# Substitutions in a nanobody against a Streptomyces protein

The target is an effector-associated domain-containing protein from an unclassified Streptomyces.

Target sequence: MDDRDDDPSLRRGRGRPDHEWQRVVVQALTASPVLADRSARAMLVELVGDVLGRPVHLREQATVPLQFLELVRFCVREDGGLPALAHAVRTVAGDGLTADTVGEQVRKFLEAVAPGRAGER

Starting nanobody, numbered sequentially along the chain: EVQLVESGGGLVQPGGSLRLSCAASDYLSNLLAVGWYRQAPGKGREFVAAISRSSITSYADSVKGRFTISRDNSKNTVYLQMNSLRAEDTAVYYCAAPSRRDYDTDYWGQGTQVTVSS

Predicted complex (target, then binder):
Amino acid sequence: MDDRDDDPSLRRGRGRPDHEWQRVVVQALTASPVLADRSARAMLVELVGDVLGRPVHLREQATVPLQFLELVRFCVREDGGLPALAHAVRTVAGDGLTADTVGEQVRKFLEAVAPGRAGER
Amino acid sequence: EVQLVESGGGLVQPGGSLRLSCAASDYLSNLLAVGWYRQAPGKGREFVAAISRSSITSYADSVKGRFTISRDNSKNTVYLQMNSLRAEDTAVYYCAAPSRRDYDTDYWGQGTQVTVSS
Repeated sequence: MDDRDDDPSLRRGRGRPDHEWQRVVVQALTASPVLADRSARAMLVELVGDVLGRPVHLREQATVPLQFLELVRFCVREDGGLPALAHAVRTVAGDGLTADTVGEQVRKFLEAVAPGRAGER
Repeated sequence: EVQLVESGGGLVQPGGSLRLSCAASDYLSNLLAVGWYRQAPGKGREFVAAISRSSITSYADSVKGRFTISRDNSKNTVYLQMNSLRAEDTAVYYCAAPSRRDYDTDYWGQGTQVTVSS
């Protein structure tokens, strides 16, 4: 028996993206010259919490990309967290490729999971 | 509504210094952060520096080591000290503060011109 007869890659093209959008966001954050600075990353976390109106407590991670992933996953779990992240990135790092990439990925994810969007998945 | 007013721009020679001010109509402690941005003719708006409510700072690579952002809550003012100015620093400089209620809306000043020319 060979499961490859059903080509599972074609059957997984619907619905919410797995973790690819998170990887794109983490790569964009990691590539930001502004966010290479520890102070700027601390400001980003503070501003996310200020936008949400509640503190952000993240487990310390061994690398900068893993620390960004922890922030992204926190924002996925929090109501309003992903829009807050997109807003905070634009504030801390300014308009440009990083902010545009993060904003686009957040927008696409939220549209993909929004209930009641008929005909637009 | 928050009003932001920039001042301190002008004409300066390369290597010179200027200090920009951003006066806010609301208490600075009510603003989540204040940032400086700049726009040269024909170019998009570029991040320069930002300072958070707790005075954490961030800088664009192009200005790090030359520019210093600071705040004085008693004067409701954020400053951008610009040293070792270069021709590429020529731009209109704007201060901005994010809106807590609308993720896509920021409060912006009208801008102040900085021109670095020999």

All structures and binding effects here are computed estimates that only experiments could confirm.

Trial 1. After S52G+S99G, the interface is plausibly more stable. The binder's S52, in CDR2, lay against target M43 and hydrogen-bonded to target E46, whereas glycine only grazes them. The binder also loses backbone hydrogen bonds from S54 to E46 and from CDR3 position 99 to target H87. These losses don't explain the gain, but both glycines enter the baseline.

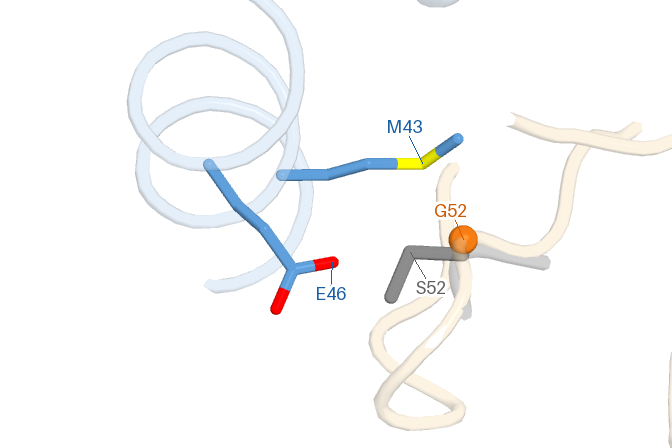
S52G beside target M43 and E46, with the old side chain in gray, the new in orange and target residues in blue. Dashes in these pictures mark polar contacts in a single prediction; only those that persist from model to model count as bonds in the text.

Trial 2. In silico, the G52S+S55D variant's affinity falls far below the baseline. The binder's S55 had no lasting contact to lose, and the variant cannot be placed reliably on the target. Aspartate may bring unwelcome negative charge near target E46 and D50, though its effect is not isolated.

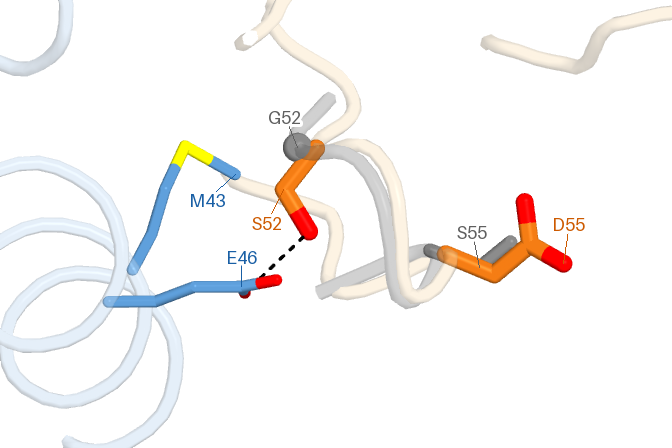
G52S+S55D with target M43 and E46.

Trial 3. The L32P+G52P+P98A variant's predicted affinity sinks well below the baseline, and its binding position is uncertain. In the binder, CDR1's L32 rested on target L47, and CDR3's P98 on target H87 and T91. The new prolines restrict the backbone and could distort CDR1 and CDR2.

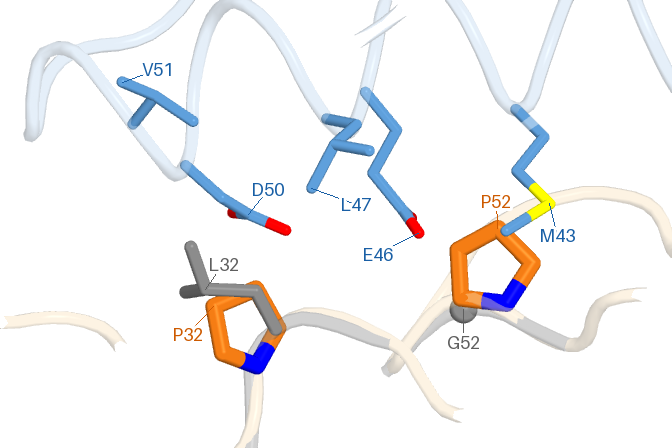
L32P+G52P laid onto the earlier pose, with target M43, E46, L47, D50 and V51.

Trial 4. The interface after G52S+D106Y is plausibly much less stable. The binder's S52 regains target M43 and E46. In CDR3, D106 hardly reached target H87, while Y106 lies against H87, R90 and T91 and hydrogen-bonds to H87 and T91. Elsewhere, binder A33 replaces L32 against target L47, and binder T57 and S58 lose hydrogen bonds to target S39 and V92. Local gains may come at the cost of the wider fit.

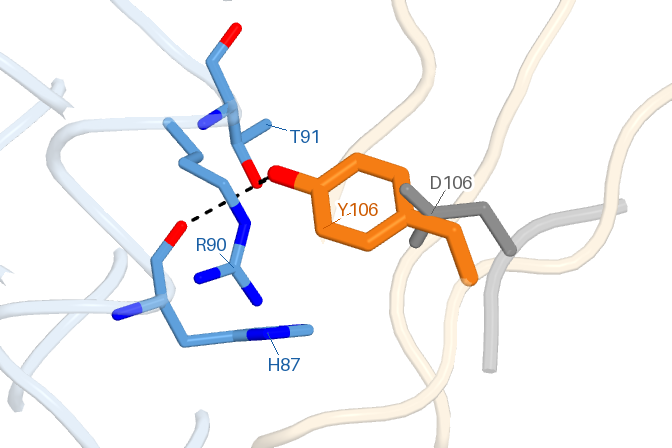
D106Y with target H87, R90 and T91.

Trial 5. Computed affinity for P98A+D106Y drops sharply relative to the baseline. The pair removes the binder's proline ring from target H87 and T91 and adds a bulky ring nearby. With no dependable model of the complex, the cause stays open.

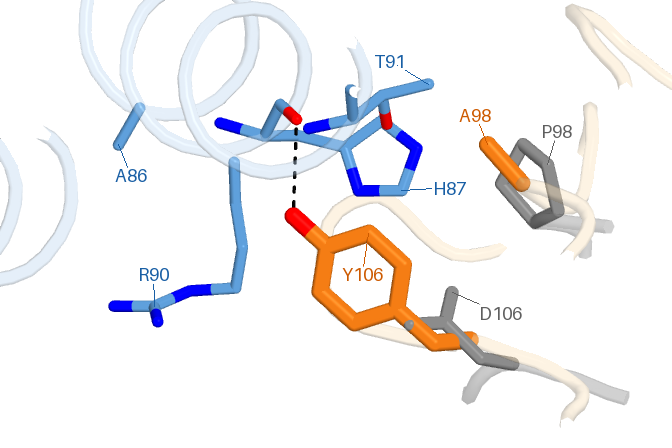
P98A+D106Y with target A86, H87, R90 and T91.

Trial 6. The G52Y+Y103N variant's affinity probably sinks far below the baseline, and no clear binding mode emerges. The binder's Y103, in CDR3, covered target V51, P83 and H87, with a backbone hydrogen bond to H87. Asparagine offers much less nonpolar surface, while tyrosine at binder position 52 may crowd target M43 and E46.

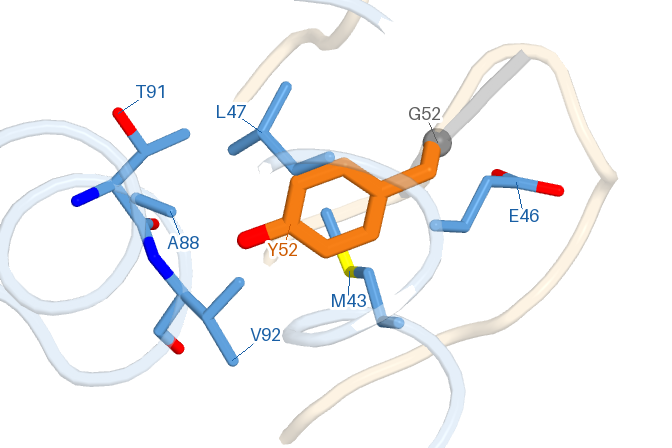
G52Y laid onto the earlier pose, with target M43, E46, L47, T91 and V92.

Trial 7. With S54E+I56E, the interface is plausibly far less stable, and the model cannot settle on a placement. The binder's S54 hydrogen-bonded to target E46, and its I56 sat against target S39, A42 and M43. Glutamates here would likely repel E46 and put charge against a methionine.

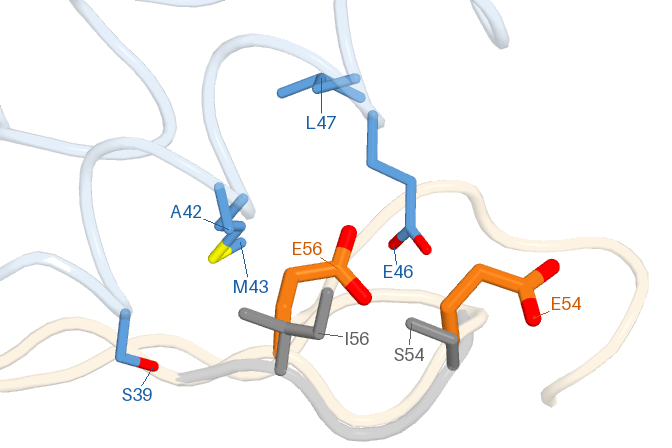
S54E+I56E laid onto the earlier pose, with target S39, A42, M43 and E46.

Trial 8. In silico, affinity declines steeply for G52Y+S58T, which lacks a trustworthy pose. The binder's S58 nestled against target A40 and V92 and hydrogen-bonded to the V92 backbone. Threonine keeps the hydroxyl but adds a methyl group. The tyrosine shared with trial 6 is a suspect, though neither trial tests it alone.

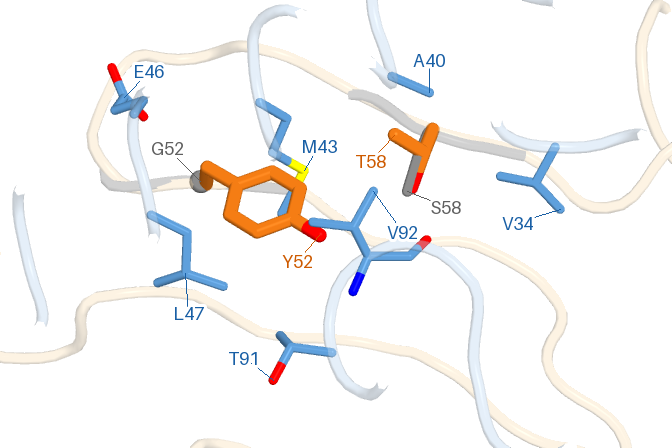
G52Y+S58T laid onto the earlier pose, with target A40, M43, E46 and V92.

Trial 9. The G52A+I56V+Y103W variant's expected affinity ends far beneath the baseline, with its docking unresolved. These modest changes add a methyl near target E46, shorten the side chain against target M43 and enlarge the ring over target V51, P83 and H87. The fit may be shape-sensitive, but no single substitution can be blamed.

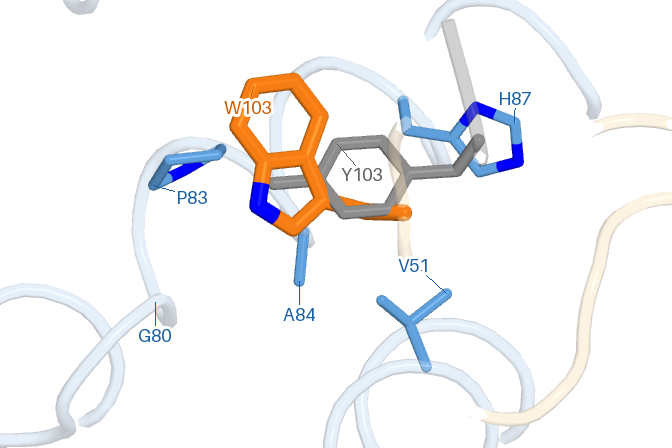
Y103W with target V51, G80, P83, A84 and H87.

Trial 10. The interface following A50V+Y59F+Y103V is plausibly much weaker, and its geometry is uncertain. The binder's A50 touched target M43, and its Y59 only brushed target V34. Valine may be too bulky at position 50, or too short to replace the binder's Y103 across target V51, P83 and H87.

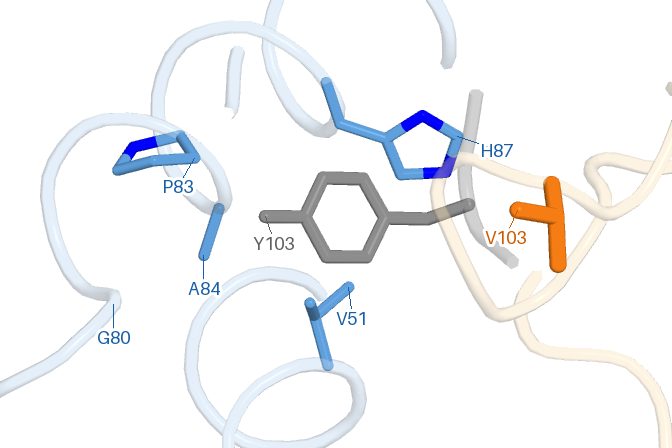
Y103V laid onto the earlier pose, with target V51, P83, A84 and H87.

Trial 11. Modelled affinity for A50V+I51D+Y103F falls a long way short of the baseline, again without a reliable placement. Phenylalanine keeps the ring that faced target H87, dropping only the hydroxyl. The binder's I51 scarcely met target M43, but this position usually faces the nanobody core, where aspartate could disturb the fold. A50V also remains a suspect.

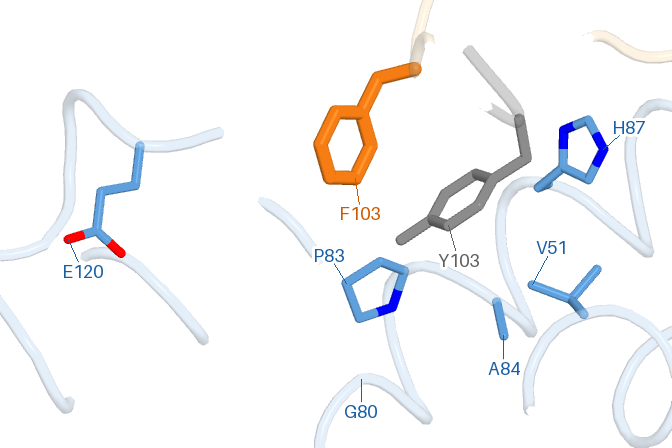
Y103F laid onto the earlier pose, with target V51, P83, A84 and H87.

Trial 12. The G52S+I56N+P98A variant's affinity probably rises far above the baseline. The binder's N56 keeps isoleucine's contacts with target A42 and M43, gives up S39 and adds a hydrogen bond to target E46. Binder S52 and the S54 backbone also bond to E46 again, surrounding the carboxylate with neutral donors. This may outweigh looser contacts from binder A98, A50 and Y103. All three substitutions join the baseline.

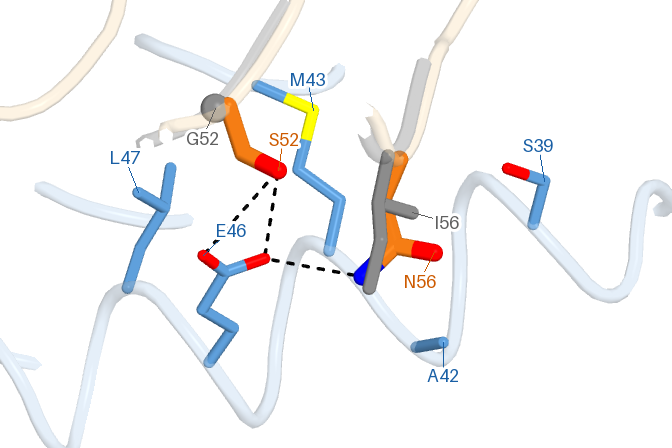
G52S+I56N with target S39, A42, M43, E46 and L47.

Trial 13. After D106Y alone, the interface is plausibly more stable. In this baseline, the binder's D106 formed a salt bridge with target R90. Tyrosine trades that for a ring against target H87 and R90 and a hydrogen bond to T91. Binder G99 and T57 gain hydrogen bonds to target H87 and S39, and Y103 recovers target P83. Y106 is carried forward, and the contrast with trials 4 and 5 suggests that its value depends on the surrounding sequence.

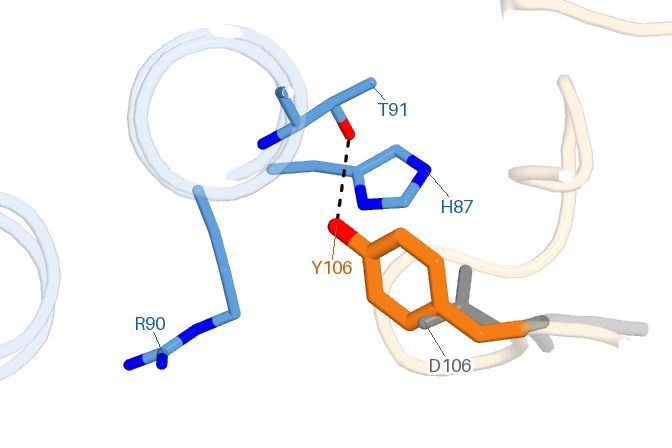
D106Y with target H87, R90 and T91.

Trial 14. In silico, A50Q+Y59I lowers affinity greatly and leaves the binding mode undefined. The binder's A50 only skimmed target M43 and T91, as Y59 did target V34. Glutamine, like valine earlier, may need more room than position 50 offers, although losing the Y59 ring could also matter.

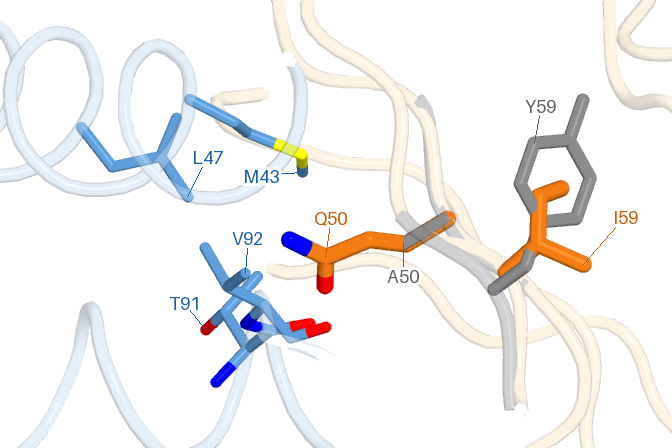
A50Q+Y59I laid onto the earlier pose, with target M43, L47, T91 and V92.

Trial 15. The I51Y variant's affinity probably drops far below the baseline. Both side chains make only glancing contact with target M43, so the contacts don't explain it. As with aspartate, a poor fit within the nanobody itself is one possibility.

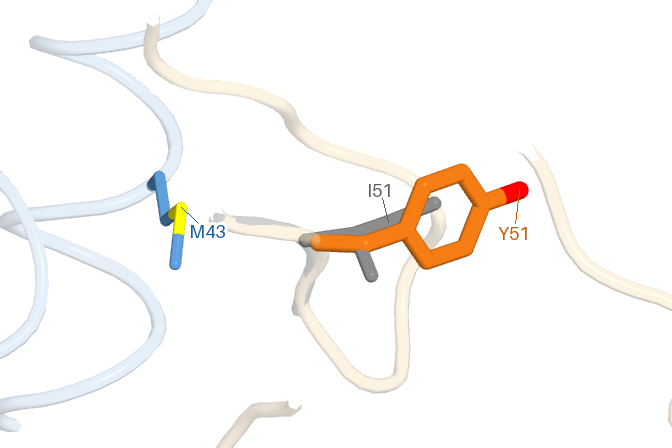
I51Y with target M43.

Trial 16. The interface after N56I+Y106D is plausibly far less stable, with no convincing pose. These reversions remove the binder's amide bonded to target E46 and its ring against target H87 and R90. The variant differs from the trial 12 design only at position 56, which suggests that asparagine is important in this background.

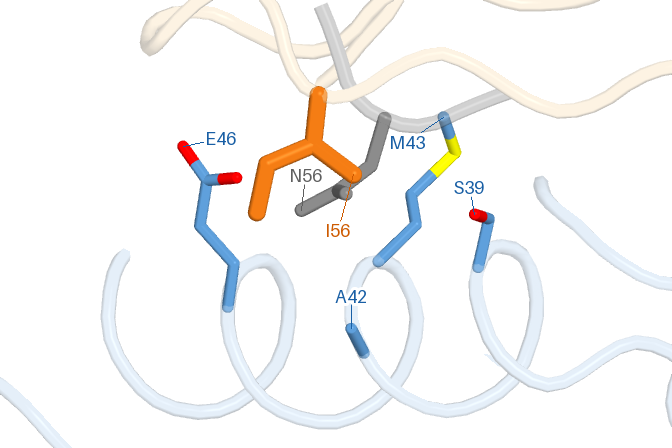
N56I with target S39, A42, M43 and E46.

The best design overall comes from trial 13. It carries I56N+P98A+S99G+D106Y relative to the start and is predicted to bind far better, with a confidently modelled interface.

Final nanobody: EVQLVESGGGLVQPGGSLRLSCAASDYLSNLLAVGWYRQAPGKGREFVAAISRSSNTSYADSVKGRFTISRDNSKNTVYLQMNSLRAEDTAVYYCAAAGRRDYDTYYWGQGTQVTVSS

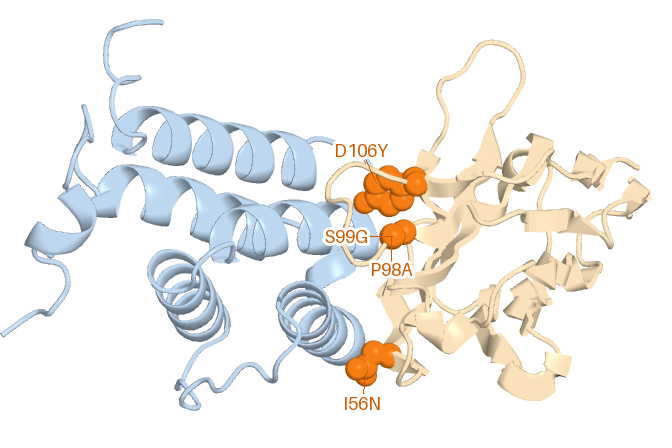
The final complex, with the target in pale blue, the binder in pale orange and side chains that differ from the start as orange spheres.

The predictions favor small, neutral hydrogen-bond donors around target E46, supplied by binder S52, S54 and N56. Nearby, binder R53 pairs with target D50, while T57 and S58 hydrogen-bond to target S39, A40 and V92. Nonpolar contact comes from binder L32 against target L47 and V51, and from framework F47 against target V34 and V92 through G94. Framework K64 adds a salt bridge to target D37.

On the helix carrying target H87, the models favor tyrosines at binder positions 103 and 106, with small residues at 98 and 99, though Y106 helps only in the background containing N56. They disfavor tyrosine in place of binder I51. More tentatively, since these changes came only in combinations, they argue against acidic residues in CDR2, prolines at 32 or 52, larger side chains at 50, bulk at 52 and replacing Y103.